The binder covered a largely helical surface of the target, a DUF722 domain-containing protein, where many acidic and polar side chains lay among nonpolar ones. The binder itself was a minibinder of 66 residues.

Target sequence: MSKRLTKAQFQYIEDELRHYHETKNEMERLRLNVITGSIYREHVDENIGGSSSGGISNQVEQRTLLLDMDQQINRMKQLISAIDKTISNLNDEEKQLIHFRYWDRSKPTWTWIAIKLNMSESTAKRKRKVIVYEVARRLGY

Starting binder sequence: QIPPELRFLGRMAYRLLVRPRYPPPGLSRGRRRKMRRFFYPYFRRYFRRRGLDFDEELRRLERRFQ

Backbone model:
């Protein structure tokens, strides 16, 4: 069991769960590496076309910032993968729980969800917490 | 109005460079400022070349997330 999440970490994972389908669809449509490559080519061309008093340290810093952006893009991919894998291991009851909690447009109350799934509110909230912590574990929290 | 590619790019830039809901692991406040200074002019030019205003898109996203 991973270390306890801060309130902010827990809320972050819940917010990413709420936006999961949108994020996944958009990432599947777009090749983000093409955009990063475009940025790299623009900065490399600018340096080559300019005469040369800028130096290797400017290029090293630019390359480091581009790598940082690539890493953030890859962390977004890792987030979607962590949610995918967590969902794939859920039984039907747990899948219904997260659907009602995060993806149902009616935004049902915990009371409604508990009644619908024939469990107490306490049990429903505990099961939700376990699911959020599993996502956190897969992200290395 | 805004092509889907640019809408996603704007949302990504907003989340990573302007207002992360939670700071991504391994990216300090100082590092985010450097990334913003480096990438912000590129995003402005990229939108401008397509007749769009990146600063307006950021303001729209800020209102949406409030």
């Amino acid at each position: 069991m991973s270390k306890r999440l801060t309130k902010a970490q827990f809320q972050y994972i819940e917010d990413e769960l709420r936006h999961y389908h949108e994020t996944k669809n958009e990432m599947e449509r777009l090749r983000l590496n093409v955009i990063t490559g475009s940025i790299y080519r623009e900065h490399v061309d600018e340096n080559i076309g300019g005469s040369s008093s800028g130096g290797i340290s400017n290029q090293v810093e630019q390359r480091t910032l581009l790598l940082d952006m690539d890493q953030q893009i890859n962390r977004m991919k890792q987030l979607i993968s962590a949610i995918d894998k967590t969902i794939s291991n859920l039984n039907d009851e747990e899948k219904q729980l997260i659907h009602f909690r995060y993806w149902d447009r009616s935004k049902p109350t915990w009371t409604w969800i508990a009644i619908k799934l024939n469990m107490s509110e306490s049990t429903a909230k505990r099961k939700r917490k376990v699911i959020v912590y599993e996502v956190a574990r897969r992200l290395g929290y | 109005q805004i092509p889907p590619e640019l809408r996603f790019l704007g949302r990504m830039a907003y989340r990573l460079l302007v207002r992360p809901r939670y700071p991504p692991p391994g990216l300090s406040r100082g590092r985010r400022r450097k990334m913003r200074r480096f990438f912000y002019p590129y995003f402005r030019r990229y939108f401008r070349r397509r007749g769009l205003d990146f600063d307006e898109e950021l303001r729209r996203l800020e209102r949406r997330f409030q």

Nothing was measured in the laboratory: all structures and effects on binding were predictions. Each step made substitutions in the parent, the best design up to that point, and was judged against it.

## Step 1: L27F and K34E

L27F altered a binder loop, and K34E reversed a charge in helix 2. The starting design could not be placed reliably on the target, so the old residues had no assignable contacts. The result was a predicted loss, and both were discarded. The variant could not be placed either, leaving no structural explanation.

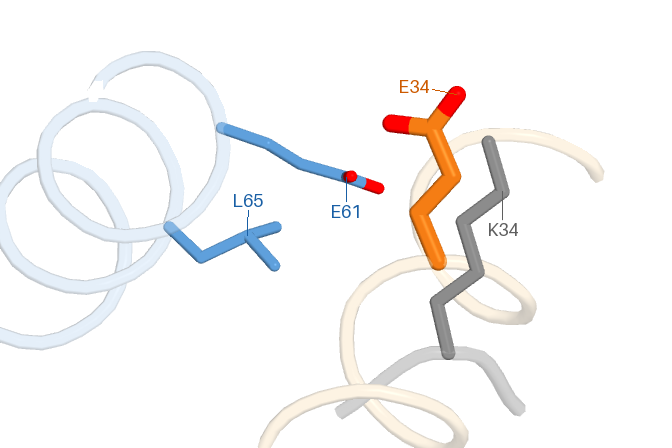
K34E is shown with target Glu61 and Leu65, with the old side chain in gray, the new one in orange and target residues in blue. Each close-up shows one of several predicted models, with close polar atoms joined by dashes; the text follows the consensus of the predictions, so the two can differ.

## Step 2: Y42I

Y42I replaced a tyrosine in helix 2 whose partners were likewise unknown. It gave a predicted gain and entered the parent. The binder now took up a defined position, with Ile42 against target His43. A compact, branched hydrocarbon probably fitted here better than a long phenolic side chain.

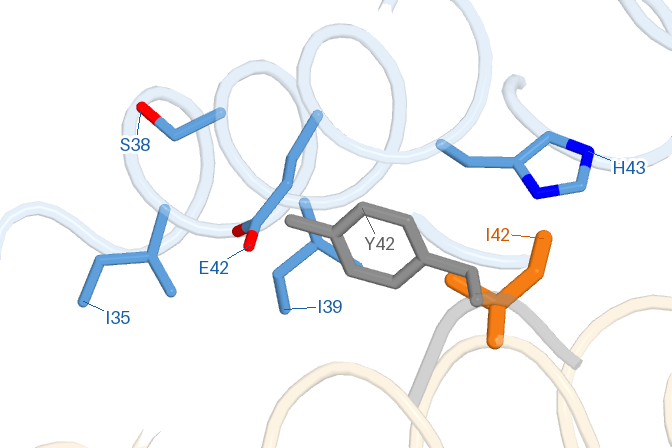
Y42I is shown with target Ile35, Ser38, Ile39, Glu42 and His43.

## Step 3: F8Y

F8Y added a hydroxyl to a ring in helix 1 that lay against target Glu26, Met27, Leu30, Leu32 and Met76. The change was expected to hurt and was rejected. The variant no longer had a reliable placement, perhaps because burying a hydroxyl among mostly nonpolar neighbors stripped it of water without compensation.

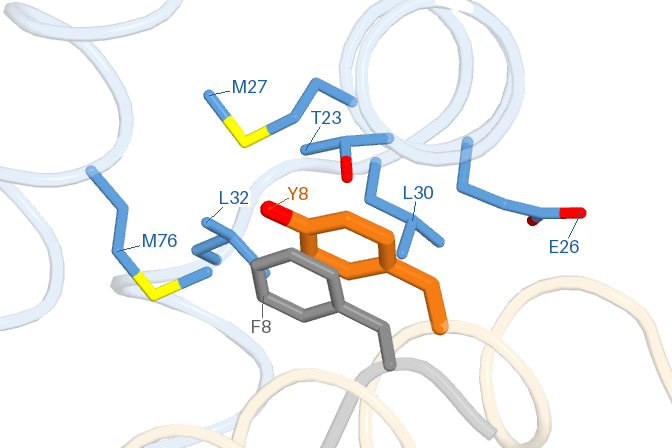
F8Y is shown among target Thr23, Glu26, Met27, Leu30, Leu32 and Met76.

## Step 4: I2L and R11Y

I2L changed a residue near the amino terminus with no lasting target contact. R11Y replaced a helix 1 arginine that formed salt bridges with target Glu22 and Glu26 and a hydrogen bond with Thr23. A predicted gain followed, and both were kept.

Binder Tyr11 lay against the same residues and hydrogen-bonded to the side chain and backbone of target Thr23. Nearby, binder Arg7 paired with target Glu26, though it also approached the like charge of target Arg29. The ring's combination of packing and hydrogen bonding may have contributed, but its effect was not separated from that of I2L.

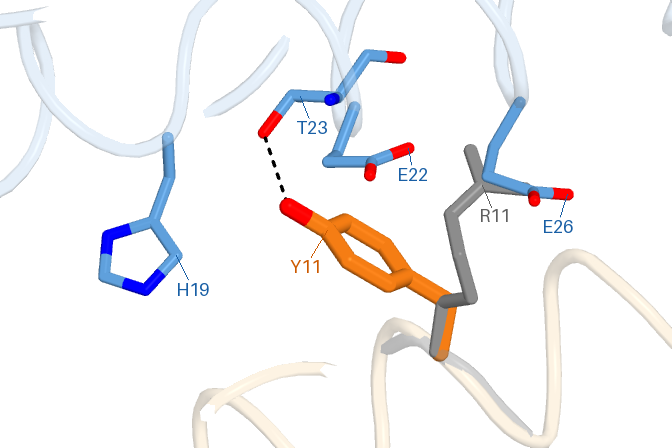
R11Y is shown with target His19, Glu22, Thr23 and Glu26, with the old binder superimposed on the new pose.

## Step 5: K34R and I42Y

In helix 2, K34R replaced a lysine paired with target Glu61, and I42Y restored tyrosine where isoleucine touched target His43. Together they produced a predicted loss, so the parent stood.

Arg34 kept the salt bridge, and Tyr42 reached target Glu42, His43 and Glu46. However, binder Phe43 and Tyr46 lost touch with target Ile39, suggesting that packing along the helix had been disturbed.

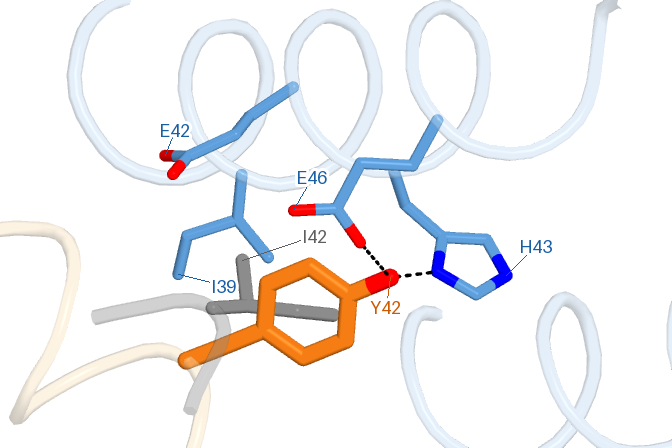
I42Y is shown with target Ile39, Glu42, His43 and Glu46.

## Step 6: Y11P and F38T

Y11P removed the ring bonded to target Thr23, while F38T removed a helix 2 ring resting on target Tyr40, Gln62, Leu65 and Leu66. The predicted loss was large, and neither was retained.

No dependable arrangement of the complex remained. Proline lacks a backbone amide hydrogen and may have distorted helix 1, while threonine probably could not cover the target leucines. Either defect might have been enough.

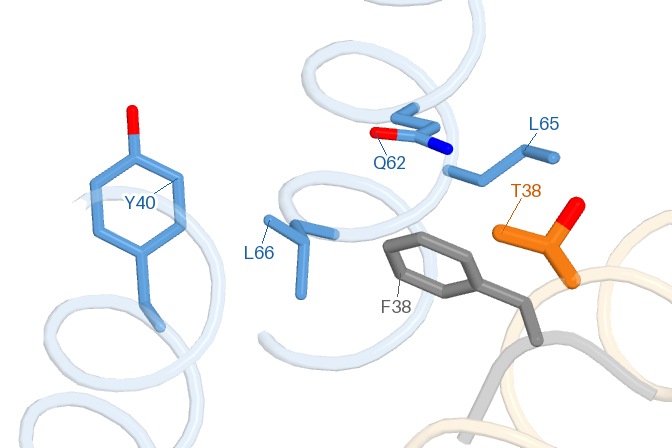
F38T is shown with target Tyr40, Gln62, Leu65 and Leu66.

## Step 7: L27T and R45N

L27T changed the loop leucine touching target Gln72, and R45N removed a helix 2 arginine paired with target Glu46. Predicted binding stayed about level, and the parent was kept.

Thr27 found no steady partner, and Asn45 only grazed target Glu46. Either the old contacts were worth little, or new ones, such as binder Leu16 against target Met69, offset their loss.

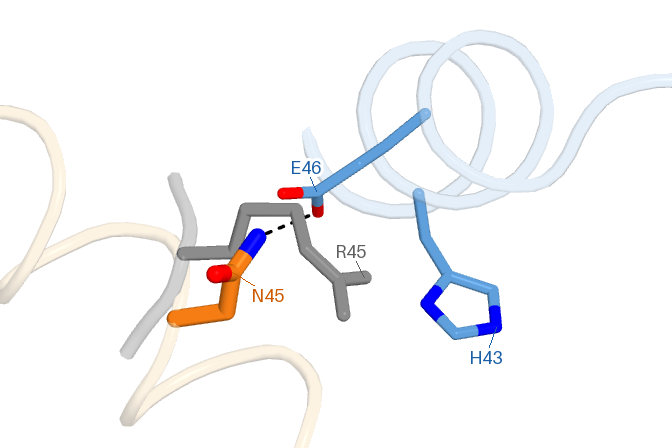
R45N is shown with target His43 and Glu46.

## Step 8: V18Q

V18Q replaced a helix 1 valine that had no persistent contact with the target. This substitution was expected to help and was carried forward. Gln18 did not engage the target either, so contacts did not explain the gain. Glutamine generally favors helices and tolerates water better than valine, and may have stabilized the binder itself.

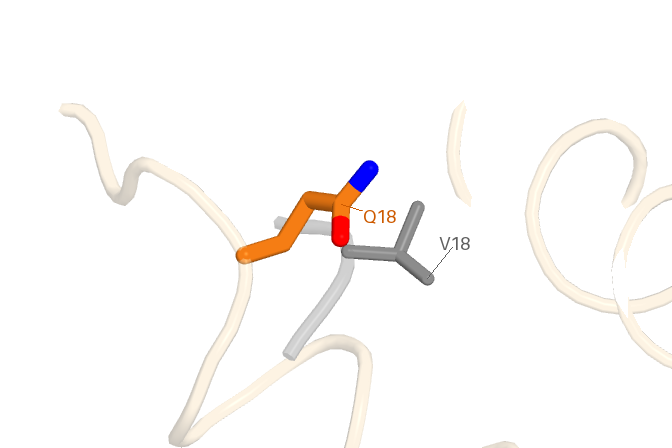
V18Q is shown with no target residue near enough to draw.

## Step 9: L17F and E62A

L17F enlarged a helix 1 residue touching target Met69, and E62A removed a helix 3 charge with no regular target partner. The pair made little predicted difference and was set aside. Phe17 still met target Met69 and Ala62 stayed free of the target, so the ring apparently offered little beyond what leucine supplied.

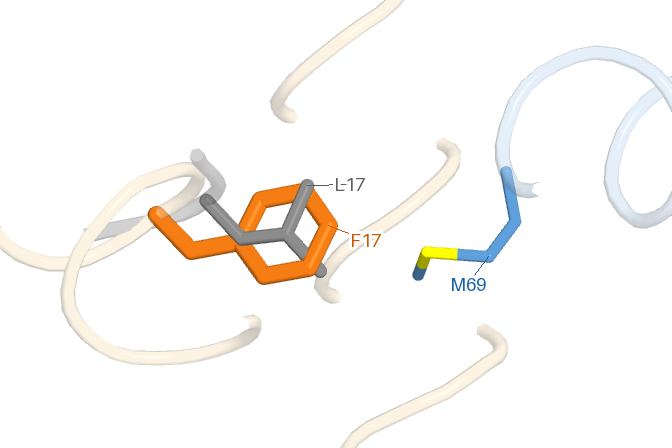
L17F is shown beside target Met69.

## Step 10: L6A and R19W

L6A and R19W changed helix 1 residues that made no stable contact with the target. Neither a gain nor a loss was predicted, and the parent remained. Ala6 and Trp19 were similarly unengaged, although binder Arg64 now touched target Arg105. A large ring presumably added little without a surface to rest on.

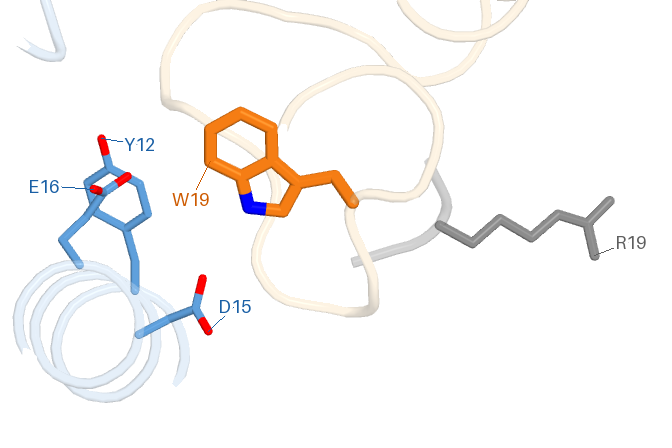
R19W is shown with target Tyr12, Asp15 and Glu16.

## Step 11: F39V and F65L

F39V shortened a helix 2 residue lying on target Leu65, Leu66 and Met69. F65L replaced a helix 3 ring against target His19 and Glu22. The combination was expected to hurt greatly and was rejected.

Binder Val39 no longer reached target Met69, and binder Leu65 lost target His19. The neighboring binder Phe38 also came away from target Leu66. Nonpolar character alone seemed insufficient without the reach of a ring, although the loss could not be divided between the substitutions.

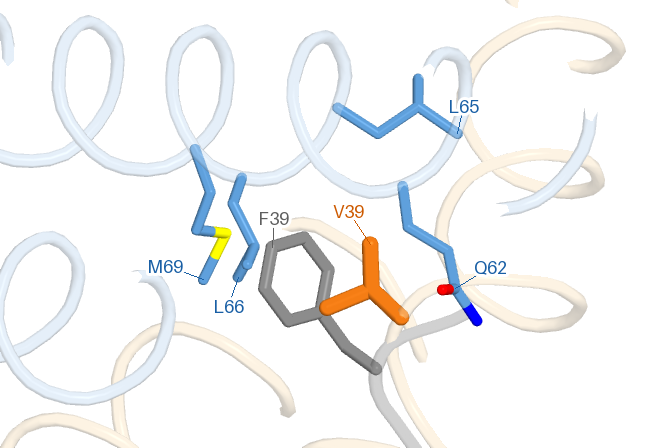
F39V is shown with target Gln62, Leu65, Leu66 and Met69.

## Step 12: I42Y

I42Y, this time alone, replaced the isoleucine against target His43. It brought a predicted loss, and isoleucine stayed.

Tyr42 touched target Ile39, Glu42 and His43 and hydrogen-bonded to His43 and Glu46, so its contacts alone did not account for the result. Bonds to exposed polar groups may merely have replaced bonds to water, while the ring demanded more room. The preference agreed with step 2.

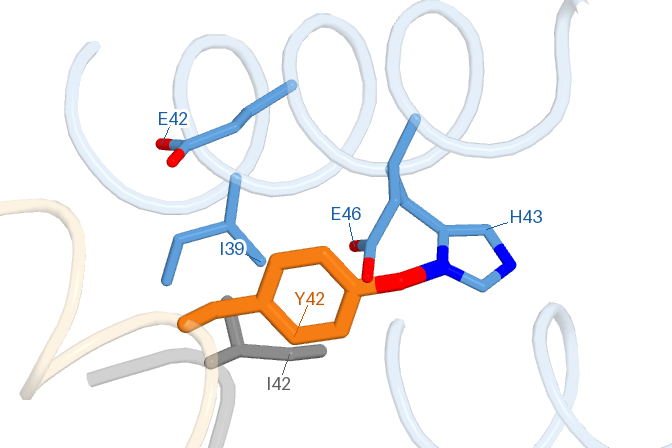
I42Y is shown beside target Ile39, Glu42, His43 and Glu46.

## Step 13: L17F and E56D

L17F again replaced the leucine on target Met69, now with E56D at a helix 3 position lacking a steady target partner. The prediction was essentially unchanged, and neither was adopted. Phe17 only brushed target Met69, and Asp56 remained unengaged. Binder Leu16 traded target Met76 for Met69, possibly an even exchange.

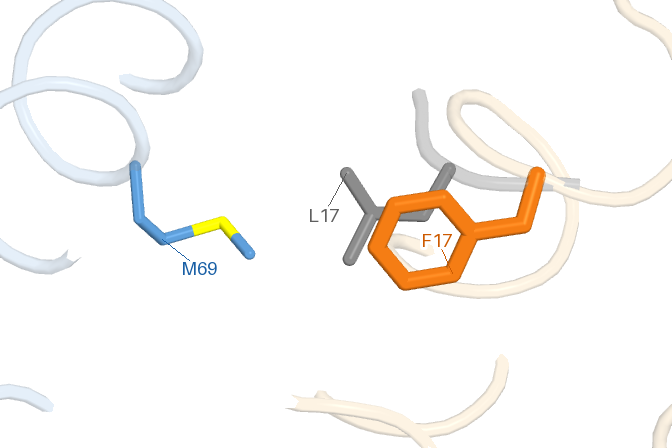
L17F is shown with target Met69.

## Step 14: L6A and R48A

L6A in helix 1 and R48A in helix 2 trimmed side chains that had no lasting hold on the target. With a predicted gain, this variant became the parent.

Neither alanine acquired a target partner, so the interface offered no explanation. Alanine's strong helix preference, or less repulsion in an arginine-rich stretch, may have mattered. L6A had been part of a neutral pair in step 10, but neither substitution was tested alone.

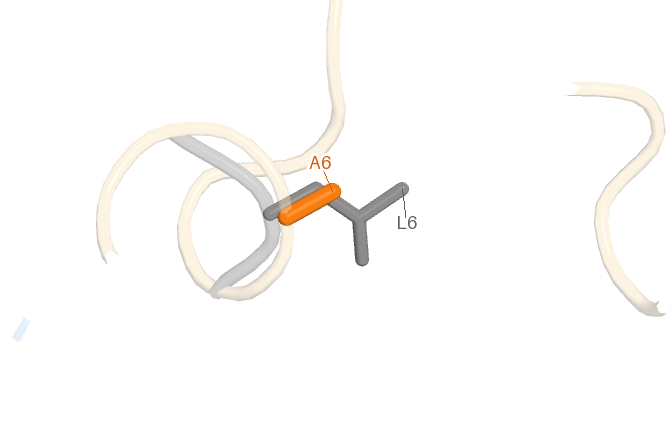
L6A is shown with no target residue close enough to include.

## Step 15: R21K

R21K exchanged one positive residue for another at a helix 1 position without a consistent target contact. It was predicted to be neutral and was not kept. Lys21 also stayed off the target. Although some contacts shifted elsewhere, conserving the charge probably left the binder much as it was.

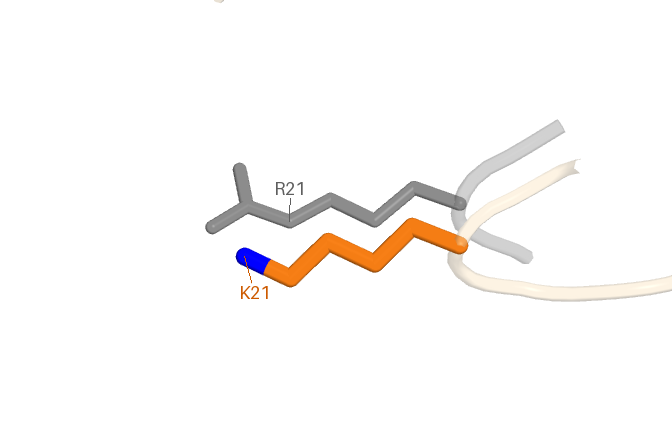
R21K is shown with no target residue within drawing distance.

## Step 16: Y22H and I42T

Y22H changed a loop ring against target Gln11 and Asp15, and I42T replaced the isoleucine then touching target Tyr40 and His43. The pair was expected to hurt and was dropped.

His22 retained the loop contacts. Thr42 hydrogen-bonded to target His43 instead of packing against it, and binder Arg49 lost its salt bridge to target Glu46. As with tyrosine, a hydroxyl seemed a poor exchange for isoleucine's fit, though Y22H may have shared in the cost.

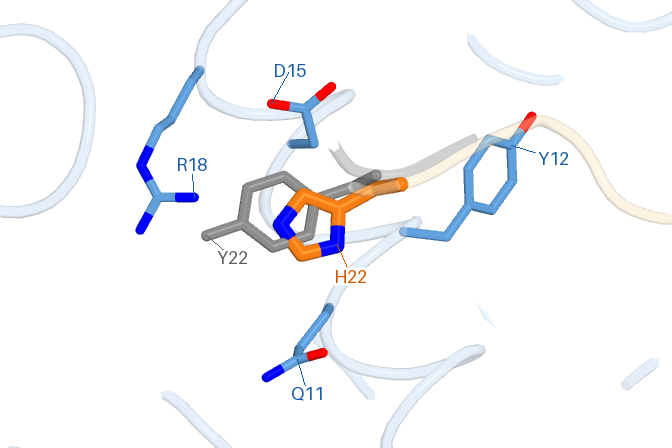
Y22H is shown with target Gln11, Tyr12, Asp15 and Arg18.

## Step 17: P23K and K34L

P23K replaced a loop proline that grazed target Tyr12. K34L replaced a lysine that, in this parent, only skimmed target Glu61 and Leu65. Predicted binding hardly moved, and the parent was retained.

Leu34 settled against target Ile56 and Leu65, while Lys23 found no regular partner. Binder Tyr22 and Pro24 lost target Gln11 and Tyr12, respectively, so losses in the loop may have canceled the added packing.

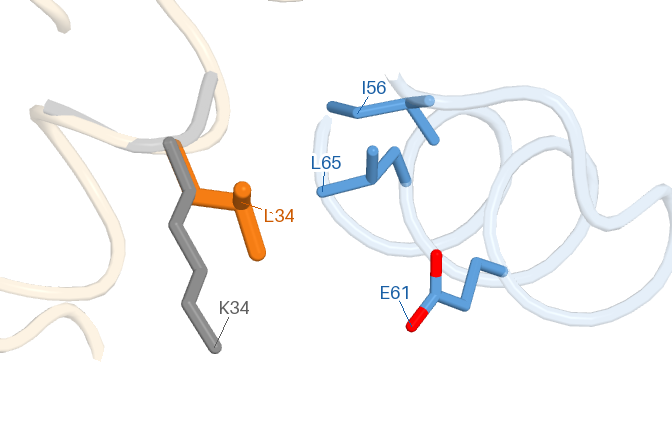
K34L is shown with target Ile56, Glu61 and Leu65.

## Step 18: R19W and P20E

R19W and P20E changed adjacent helix 1 residues, neither in sustained contact with the target. The outcome was a predicted gain, and both were kept.

Trp19 now lay against target Gln72 and Met76 and hydrogen-bonded to target Glu16, an arrangement suited to a broad ring with a hydrogen-bond donor. Glu20 had no steady partner, but binder Tyr14 engaged target His19. Since Trp19 had found no partner in step 10, removing the proline may have let the helix present it differently. P20E was not tested alone, however, and the parent had also changed in between.

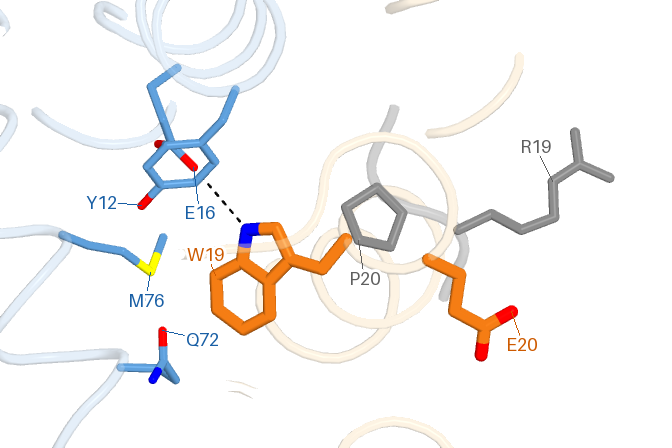
R19W and P20E are shown with target Tyr12, Glu16, Gln72 and Met76, with the old binder superimposed on the new pose.

## Step 19: R31N and F43L

In helix 2, R31N removed an arginine salt-bridged to target Asp68, and F43L removed a ring resting on target Ile39. A predicted loss left the parent in place. Asn31 and Leu43 scarcely reached those partners, suggesting that one or both were too short.

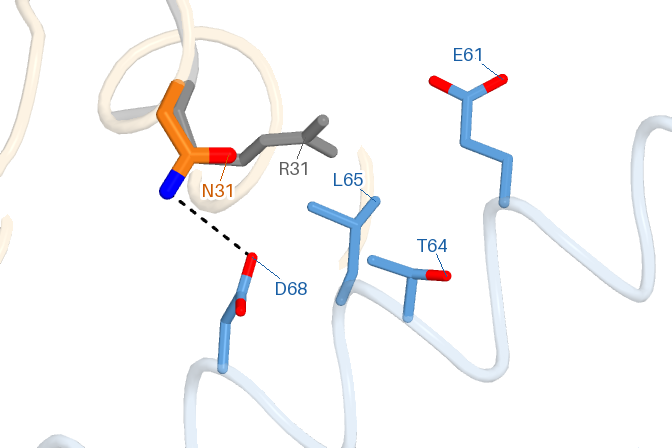
R31N is shown with target Glu61, Thr64, Leu65 and Asp68.

## The resulting design

The best design was the variant from step 18, which carried I2L, L6A, R11Y, V18Q, R19W, P20E, Y42I and R48A. It showed a large predicted gain over the start, and its interface was modeled with confidence.

Final binder sequence: QLPPEARFLGYMAYRLLQWERYPPPGLSRGRRRKMRRFFYPIFRRYFARRGLDFDEELRRLERRFQ

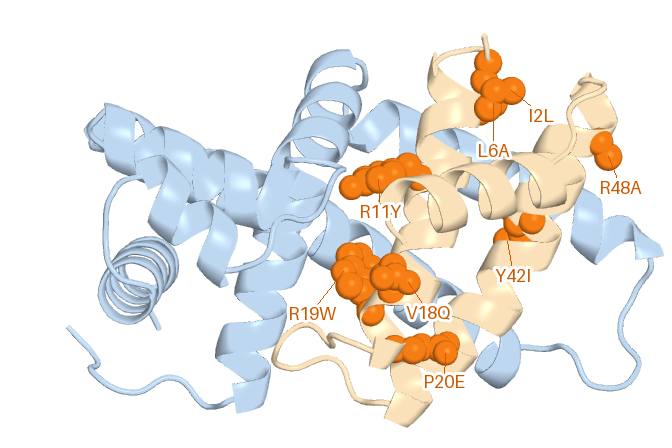
The whole final complex is shown with the target in pale blue, the binder in pale orange and side chains that differ from the start as orange spheres.

The predictions favored a binder that laid aromatic rings on the target's nonpolar patches. In helix 1, binder Phe8 met target Met27, Leu30, Ile35 and Ile73. In helix 2, binder Phe38 and Phe39 covered target Leu65 and Leu66, with Phe39 also reaching target Met69 and joining binder Phe43 on target Ile39. Binder position 42 fared best with a compact, nonpolar isoleucine against target His43. The evidence was most direct at binder positions 8 and 42, where single substitutions were compared.

On more polar ground, the favored designs had rings that could both pack and hydrogen-bond: binder Tyr11 at target Thr23, and binder Trp19, accompanied by Glu20, at target Glu16. Binder Phe65 added packing against target His19 and Glu22. Arginines complemented the acidic surface, with binder Arg7 at target Glu26, binder Arg31 at target Asp68, and binder Arg49 and Arg50 at target Glu42. Away from the interface, helix-favoring glutamine and alanine accompanied predicted gains.

The predictions disfavored tyrosine at binder positions 8 and 42, even where it added hydrogen bonds. On the less direct evidence of paired substitutions, they also argued against proline at binder position 11, threonine at 42, a short neutral residue at 31, and smaller side chains in place of the rings at 38, 39, 43 and 65.